The surface that this binder covers is almost entirely helical. It runs through stretches rich in alanine and leucine, interrupted by phenylalanines and bordered by charged side chains. The target is a dolichyl-phosphate-mannose-protein mannosyltransferase from Thermaceae, possibly a single domain of it, and the binder is a 90-residue protein of three helices.

Target sequence: MDFKELVNQAREAAENALKQAEAKFNEVKANLDKDGDGVPDQLEGVMNQAKQAAEQAKAKFEELKASLDKDGDGVPDQLKSLGEQARQAAEQAKAKAEELARAAQERLGKKS

Starting binder: SDALDDLEELIEALEGVKKTLDKIPGDNPIIKIIKKILKEIIKIFKNVKKKLKEITKDEEVIEAVASILIYNALKILDGAEDVLEKIANS

The predicted pose of the binder on its target:
């Protein structure tokens, strides 16, 4: 139970950090708009597309997870082992992304 | 730019997961869906990186965009890991 609660708390912290990064983006955009050097509409468009794709991916992963809860006994043993290797790759990529997030936060703390 | 370098490393990490999934033989529909999602995300993130390089050298803008993509990638990777964990533990 405490482990599952810690995992959920980490996911909530990541979601809050995303909201903070989005607030920072909007703050920078507003300051650039004051100087007439605003963020081009094309960049905002592709950023919105990226955010929408991430939300759609999350929703699809929840759907797939629910499907496996119903039909998981049909997974071949060979796929289970390869799935664990892929899970470990996803975990390693997630750890890398967390490292990059901390590096970005440190650079923001060093400005001026 | 350090932020552009970080974004490139993030894209490479996402590509690493897709390459590991590519090693899984057969046409399992769940694995295919995960690979398709990752392929689309990688394509979109690469497009954002290209747009950043073309239209700005303002490091504050680049850092903000890269941070947004990093945290979105965490959300995506967490979801993919959960599905793969279900597969492994079935």
């Amino acid at each position: 139970m405490d482990f599952k609660e810690l995992v959920n708390q980490a996911r909530e912290a990541a979601e809050n950090a995303l909201k903070q990064a989005e607030a920072k983006f909007n703050e920078v955009k507003a300051n650039l708009d004051k100087d007439g050097d605003g963020v081009p509409d094309q960049l905002e468009g592709v950023m919105n597309q990226a955010k929408q794709a991430a939300e759609q991916a999350k929703a699809k992963f929840e759907e797939l997870k629910a499907s496996l809860d119903k039909d998981g006994d049909g997974v071949p043993d060979q796929l289970k082992s390869l799935g664990e290797q892929a899970r470990q790759a996803a975990e390693q990529a997630k750890a890398k992304a967390e490292e990059l997030a901390r590096a970005a936060q440190e650079r923001l703390g060093k400005k001026s | 730019s350090d932020a552009l370098d970080d974004l490139e490393e993030l894209i490479e990490a996402l590509e690493g997961v897709k390459k590991t999934l590519d090693k899984i033989p057969g046409d399992n529909p769940i694995i295919k869906i995960i690979k398709k999602i990752l392929k689309e995300i990688i394509k979109i993130f690469k497009n954002v990186k290209k747009k950043l390089k073309e239209i700005t050298k303002d490091e504050e803008v680049i850092e903000a965009v890269a941070s947004i993509l990093i945290y979105n990638a965490l959300k995506i990777l967490d979801g993919a890991e959960d599905v793969l964990e279900k597969i492994a533990n079935s």

All structures and effects described here are computed predictions, unverified by measurement. Each variant makes one or more swaps in the incumbent, the best binder so far, and these are carried forward only if the variant replaces it.

## Variant 1: Gly26Val/Lys51Val

The binder's Gly26, in a loop, has no lasting partner, while Lys51 in helix 2 rests on target Val46. In simulations of the complex, the variant is predicted to bind more favorably than the starting design, and it becomes the incumbent.

Val26 reaches target Gln78, and Val51 touches target Gln42, Leu43 and Val46. Both valines probably bury additional surface, though their contributions cannot be separated.

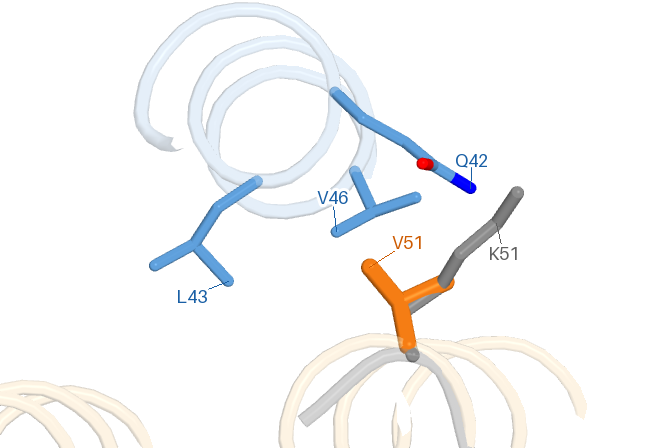
Lys51Val beside target Gln42, Leu43 and Val46, with the old side chain gray, the new one orange and target residues blue. The close-ups each come from a single predicted structure, whose polar contacts are dashed; the text goes by what most predictions agree on, which may be fewer bonds.

## Variant 2: Asp6Asn

Asp6, in binder helix 1, lies against target Leu100 and forms a salt bridge with target Arg107. Carrying Asp6Asn, the binder is predicted to attach less firmly.

Asparagine keeps the leucine contact but loses the bridge. Because the two side chains are nearly the same size, the charge is probably what matters.

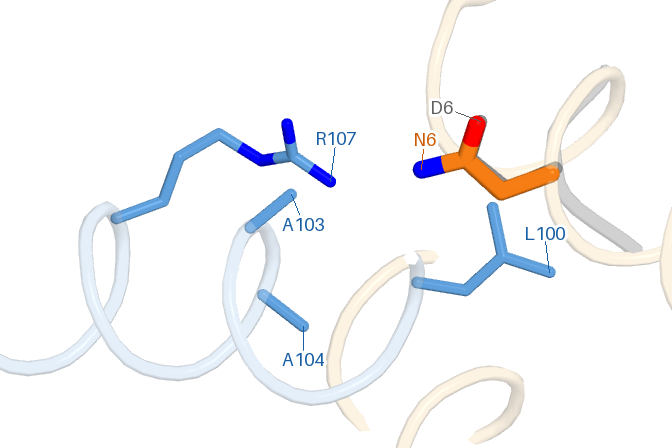
Asp6Asn with target Leu100, Ala103, Ala104 and Arg107.

## Variant 3: Gly79Val

Gly79, in binder helix 3, only grazes target Phe61. With valine there, the modelled interaction loses strength against the incumbent.

Val79 contacts target Lys58, Phe61 and Glu62, while contacts elsewhere are both gained and lost. A branched side chain may wedge apart helices that glycine allows to lie close.

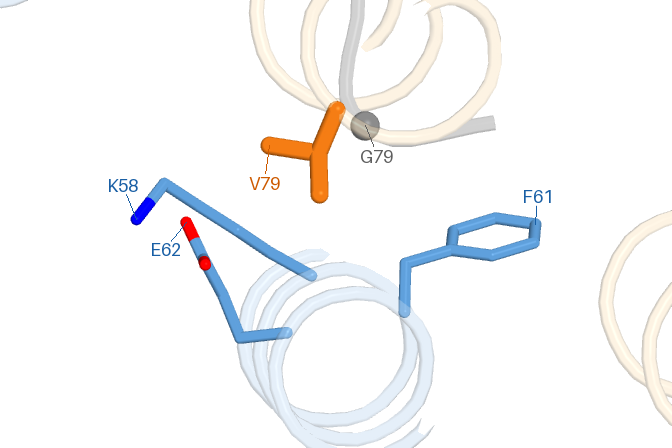
Gly79Val facing target Lys58, Phe61 and Glu62.

## Variant 4: Phe45Thr/Glu63Asp/Leu69Tyr

Phe45 in binder helix 2 rests on target Ala50. In helix 3, Glu63 pairs with target Arg107 and touches Leu108, and the binder's Leu69 brushes target Met47 and Ala50. The predicted effect on affinity is severely detrimental.

No reliable bound arrangement emerges, so the new contacts are unknown. Losing phenylalanine and adding a bulky tyrosine may disturb packing, perhaps within the binder itself.

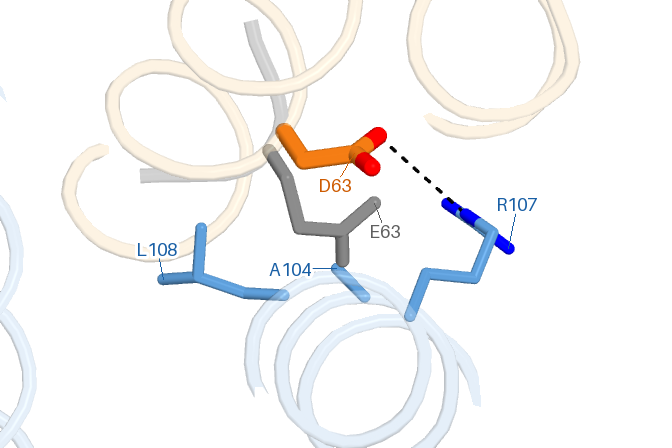
Glu63Asp near target Ala104, Arg107 and Leu108.

## Variant 5: Asn28Phe/Ile68Glu/Ala80Phe

The binder's loop residue Asn28 touches target Leu79. In helix 3, Ile68 sits among target Ala21, Glu22, Phe25 and Met47, and Ala80 meets target Phe61. In simulations, this variant is predicted to bind far less favorably than the incumbent.

Its placement on the target is too uncertain to read. A carboxylate in a largely nonpolar site beside target Glu22 is a plausible cause, as is crowding by the new ring at binder position 80.

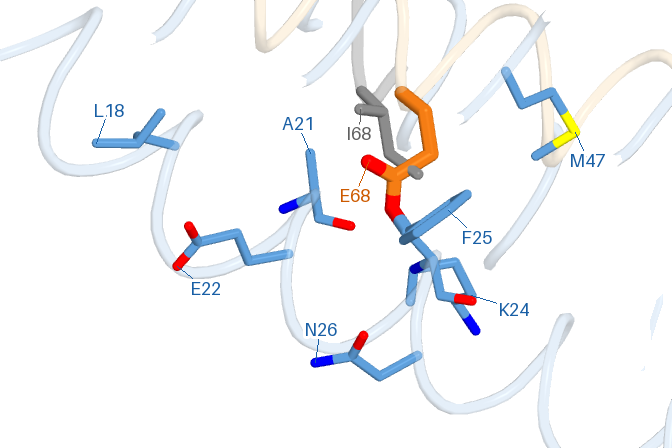
Ile68Glu among target Ala21, Glu22, Phe25 and Met47.

## Variant 6: Leu52Ser/Leu74Ile

Leu52 in binder helix 2 skims target Leu43, and Leu74 in helix 3 lies against target Lys94, Ala97 and Glu98. Carrying both swaps, the binder is expected to attach about as firmly, and the incumbent stays.

Each new residue keeps its predecessor's partners. Both swaps may be neutral, or their effects may cancel.

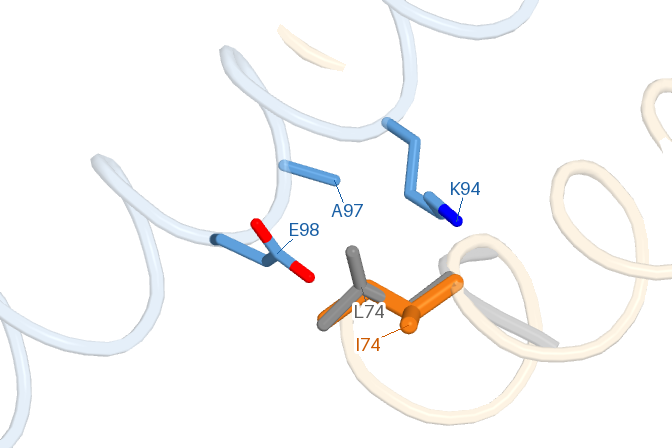
Leu74Ile against target Lys94, Ala97 and Glu98.

## Variant 7: Ala3Gly/Glu63Asn/Leu84Gly

Ala3 in binder helix 1 just reaches target Arg107, the salt-bridge partner of binder Glu63. Leu84 in helix 3 covers target Ala86 and Arg87. The computed interaction roughly keeps the strength of the incumbent.

Asn63 touches the target's Arg107 without a bridge, and both glycines make only faint contact. Neither that bridge nor the leucine side chain appears essential.

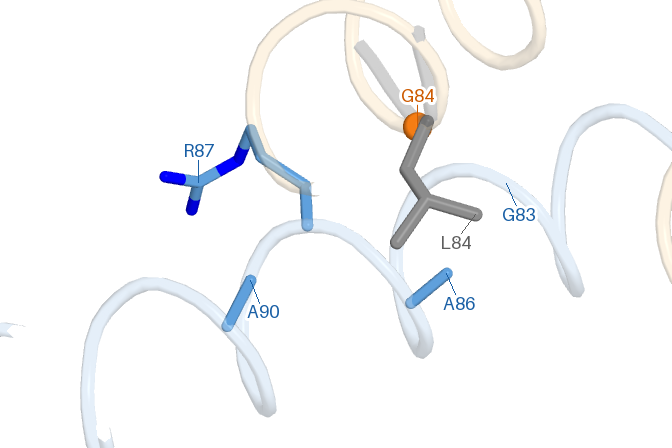
Leu84Gly opposite target Gly83, Ala86, Arg87 and Ala90.

## Variant 8: Val17Ile/Lys86Arg

Val17 in binder helix 1 sits on target Ala90. Lys86 in helix 3 runs along target Lys65 and Leu68 and pairs with target Asp69. The expected effect on affinity is detrimental.

Ile17 spreads onto target Ala89 and Ala93, while Arg86 keeps the salt bridge but leaves target Lys65. Several contacts elsewhere disappear, suggesting that the extra bulk shifts the fit.

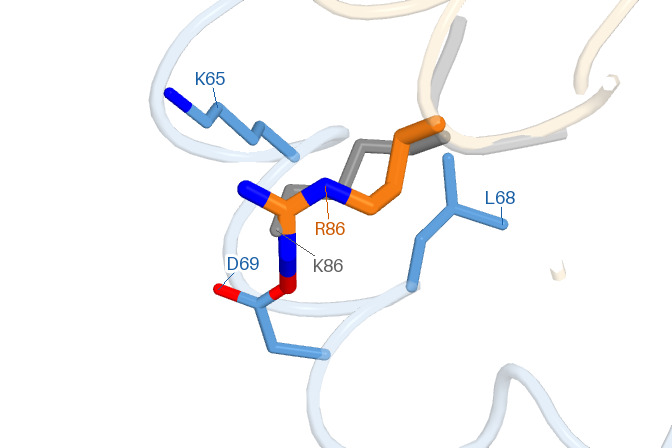
Lys86Arg with target Lys65, Leu68 and Asp69.

## Variant 9: Ile30Val/Glu63Thr

Ile30 in binder helix 2 contacts target Leu64 and Leu68, and binder Glu63 meets target Arg107 and Leu108. In the simulated complex, the variant is expected to bind about as favorably as the incumbent.

Val30 retains both partners. Thr63 gives up the salt bridge but touches target Ala104, Arg107 and Leu108, again suggesting that this position needs no charge.

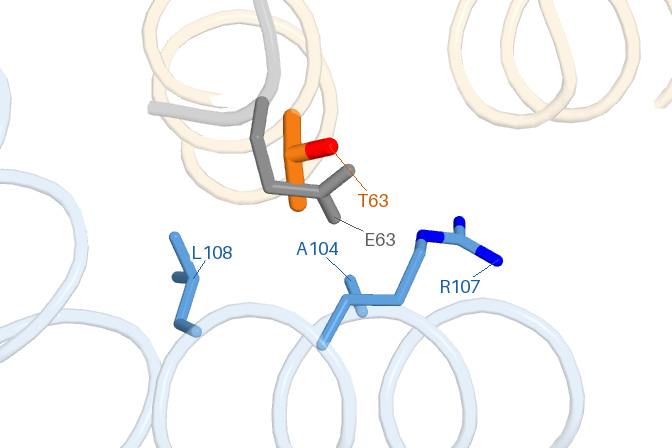
Glu63Thr beside target Ala104, Arg107 and Leu108.

## Variant 10: Asn28His/Asn72Lys/Lys75Leu

The binder's loop residue Asn28 rests on target Leu79. In helix 3, Asn72 touches target Ala54, and Lys75 scarcely reaches target Leu18. With these swaps, the binder is predicted to attach far more firmly, and it becomes the incumbent.

His28 keeps the same partner. Lys72 extends along target Leu18, Lys51 and Ala54 and forms a salt bridge with target Glu22, while Leu75 settles on target Ala14 and Glu15. The binder's Asp78 and Asp82 also gain bridges to target Arg11. Closer engagement of the target's N-terminal stretch is the likely explanation, though no single swap can be credited.

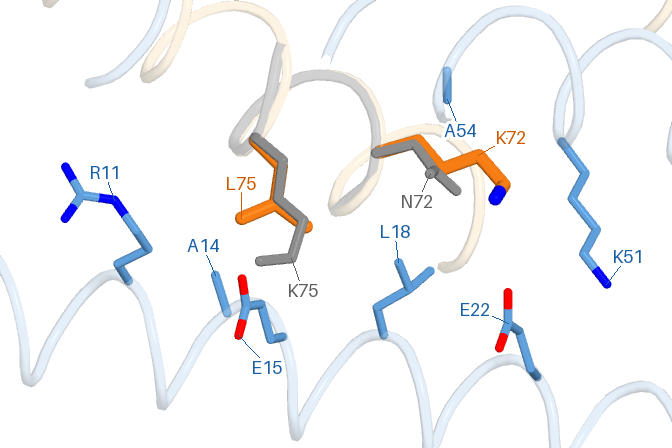
Asn72Lys and Lys75Leu with target Ala14, Glu15, Leu18, Glu22, Lys51 and Ala54.

## Variant 11: Leu74Ile

The binder's Leu74, against target Lys94, Ala97 and Glu98, is now swapped alone. The modelled interaction gains strength over the incumbent, and Ile74 is carried forward.

Isoleucine has the same partners, so the contacts do not explain the gain, although its shape may fit better. In variant 6, either Leu52Ser or the different background may have hidden the benefit.

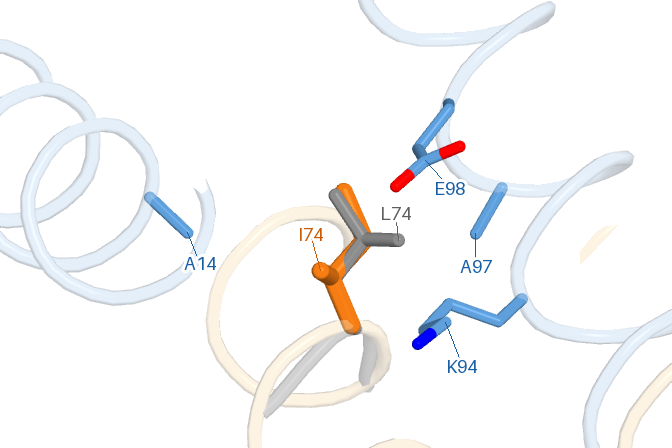
Leu74Ile among target Ala14, Lys94, Ala97 and Glu98.

## Variant 12: Ile70Ala/Ser90Gln

Ile70 in binder helix 3 spans target Ala97, Leu100 and Ala101. The binder's terminal Ser90 touches target Gly72 and Val75, with a backbone hydrogen bond to target Lys80. The computed effect on affinity is detrimental.

Gln90 preserves those interactions, whereas Ala70 reaches only target Ala101. Lost hydrophobic packing at position 70 is the likelier cause.

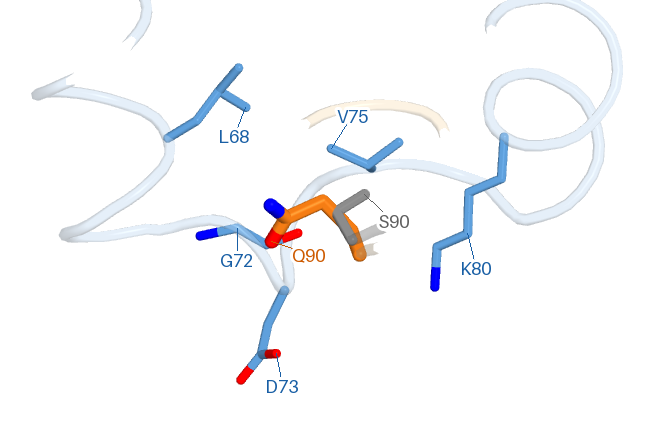
Ser90Gln near target Gly72, Val75 and Lys80.

## Variant 13: Glu40Asp/Glu54Thr

Glu40 and Glu54 in binder helix 2 make glancing contact with target Ala53 and Gln42, respectively. In simulations, the variant is predicted to bind about as favorably as the incumbent.

Neither replacement has a steady partner, as suits peripheral positions that probably contribute little.

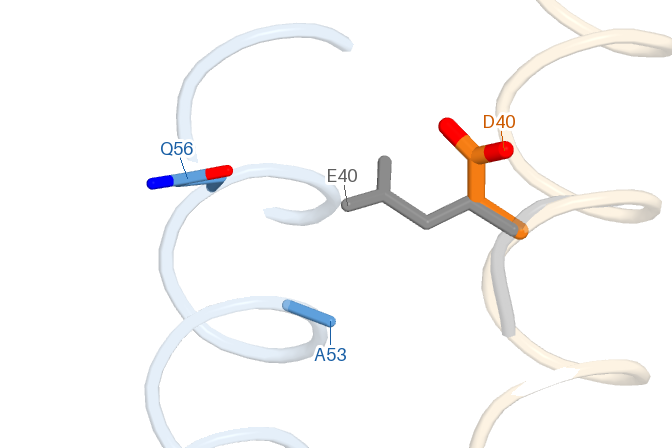
Glu40Asp near target Ala53 and Gln56.

## Variant 14: Asp82Glu/Lys86Met

In binder helix 3, Asp82 bridges target Arg11 and Lys65, and Lys86 pairs with target Asp69. Carrying both swaps, the binder is expected to attach with much the same firmness.

Glu82 keeps both bridges but approaches the like charge of target Glu62. Met86 loses its bridge yet still lies along target Lys65 and Leu68. Taken with variant 8, this hints that packing matters more than charge at position 86.

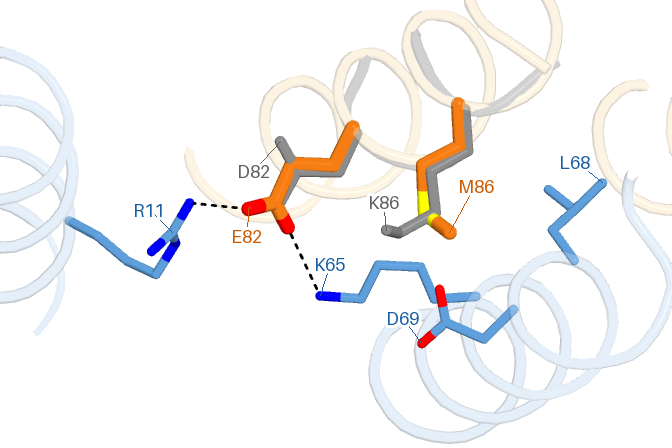
Asp82Glu and Lys86Met with target Arg11, Lys65, Leu68 and Asp69.

## Variant 15: Phe45Leu/Ile68Phe/Asp82Gln

The binder's Phe45 lightly touches target Ala50, its Ile68 fits among target Ala21, Glu22, Phe25 and Met47, and its Asp82 bridges target Arg11 and Lys65. The predicted interaction loses a great deal of strength against the incumbent.

Leu45 has no lasting contact, Phe68 trades target Ala21 and Phe25 for Lys51, and Gln82 offers only a hydrogen bond to target Lys65. An oversized ring and the lost charge may both contribute.

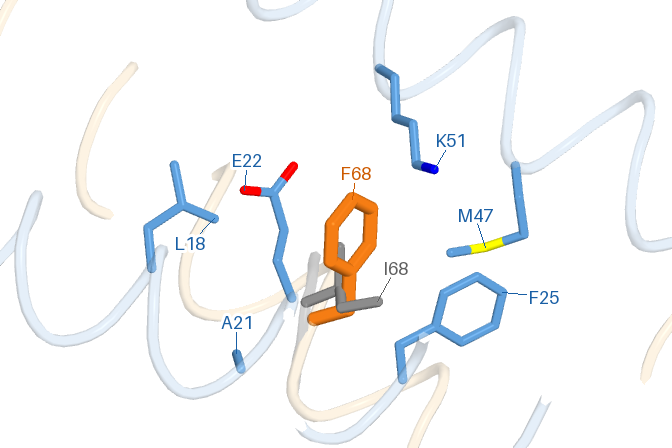
Ile68Phe among target Ala21, Glu22, Phe25, Met47 and Lys51.

## Variant 16: Ile30Val/Tyr71Phe/Glu81Met

Binder Ile30 touches target Leu64 and Leu68. In helix 3, Tyr71 lies against target Ala17, Leu18 and Ala101 and hydrogen-bonds to target Gln105, while Glu81 bridges target Arg87 and Lys94, close to target Glu91. The expected effect on affinity is detrimental.

The replacements keep their packing, but the hydrogen bond and these salt bridges vanish. Since Ile30Val appears tolerated in variant 9, one or both polar losses are probably responsible.

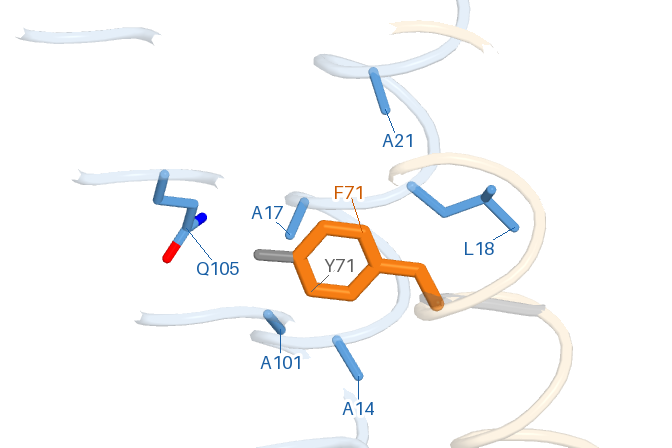
Tyr71Phe with target Ala17, Leu18, Ala101 and Gln105.

## Variant 17: Glu63Ser/Asp82Glu

The binder's Glu63 pairs with target Arg107, and its Asp82 with target Arg11 and Lys65. In the simulated complex, the variant is expected to bind about as favorably as the incumbent.

Ser63 makes no steady contact, and Glu82 holds both bridges. Position 82 seems to accept either acid, and the bridge from position 63 again looks dispensable.

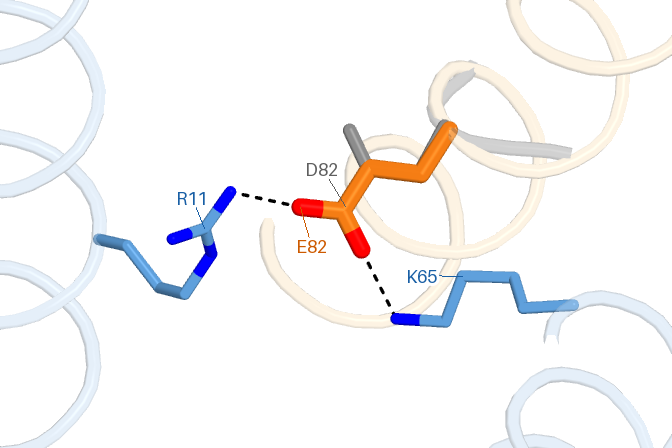
Asp82Glu with target Arg11 and Lys65.

## Variant 18: Glu54Met/Ile55Arg/Ile87Asp

In binder helix 2, Glu54 brushes target Gln42, and Ile55 rests on target Pro40 and Leu43. Ile87 in helix 3 contacts target Leu68 and Leu79. With these swaps, the binder is predicted to attach far less firmly.

The complex cannot be modelled with confidence. Both isoleucines face nonpolar patches, where charged replacements would probably shed water without finding a compensating partner.

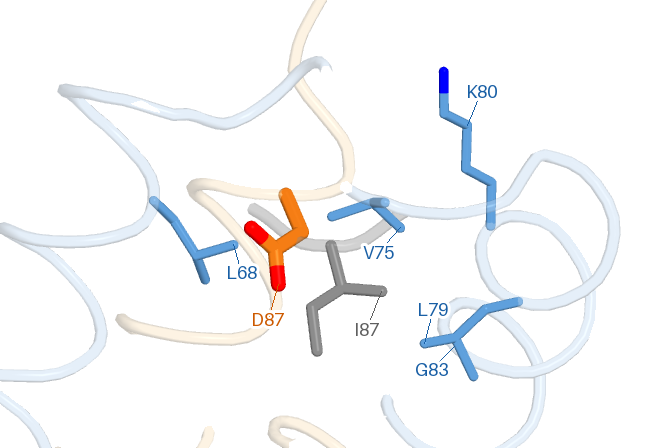
Ile87Asp, with the variant laid onto the incumbent's pose, near target Leu68, Val75, Leu79 and Lys80.

## The design and its interface

The best design is variant 11, which carries Gly26Val/Asn28His/Lys51Val/Asn72Lys/Leu74Ile/Lys75Leu. It is predicted to bind far more favorably than the starting binder, through a confidently modelled interface.

Final binder: SDALDDLEELIEALEGVKKTLDKIPVDHPIIKIIKKILKEIIKIFKNVKKVLKEITKDEEVIEAVASILIYKAILILDGAEDVLEKIANS

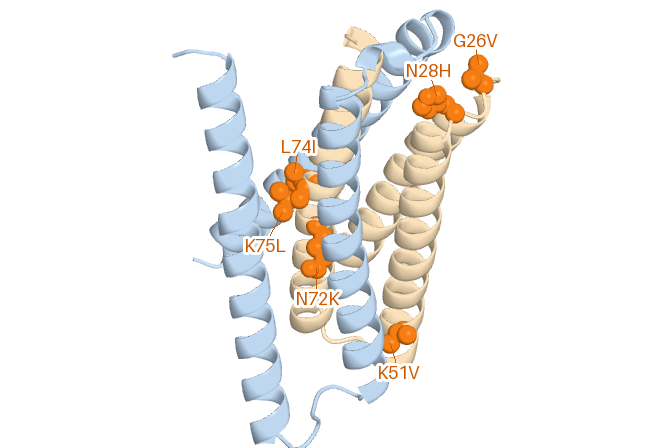
The final complex, with the target pale blue, the binder pale orange and side chains that differ from the start as orange spheres.

The predictions favor a binder whose third helix lays medium-sized aliphatic side chains along the target: isoleucine at 68, 70, 74 and 87, and leucine at 75. Val26, Val51 and Ile55 extend this nonpolar face. Most of these preferences are inferred from combined swaps, with only Ile74 tested alone.

Around that face, they favor particular polar pairings. The clearest is binder Asp6 with target Arg107. Less direct evidence supports Lys72 for target Glu22, Tyr71 for target Gln105, Glu81 for target Arg87 and Lys94, and either acid at 82 for target Arg11 and Lys65. Binder positions 40, 54 and 63 appear to accept smaller polar residues.

The predictions disfavor valine in place of binder Gly79 and, less certainly, charges at 55, 68 or 87, an aromatic ring at 68, and a shortened side chain at 70. On this surface, a side chain that fits the available space appears to count for more than one that simply touches more of the target.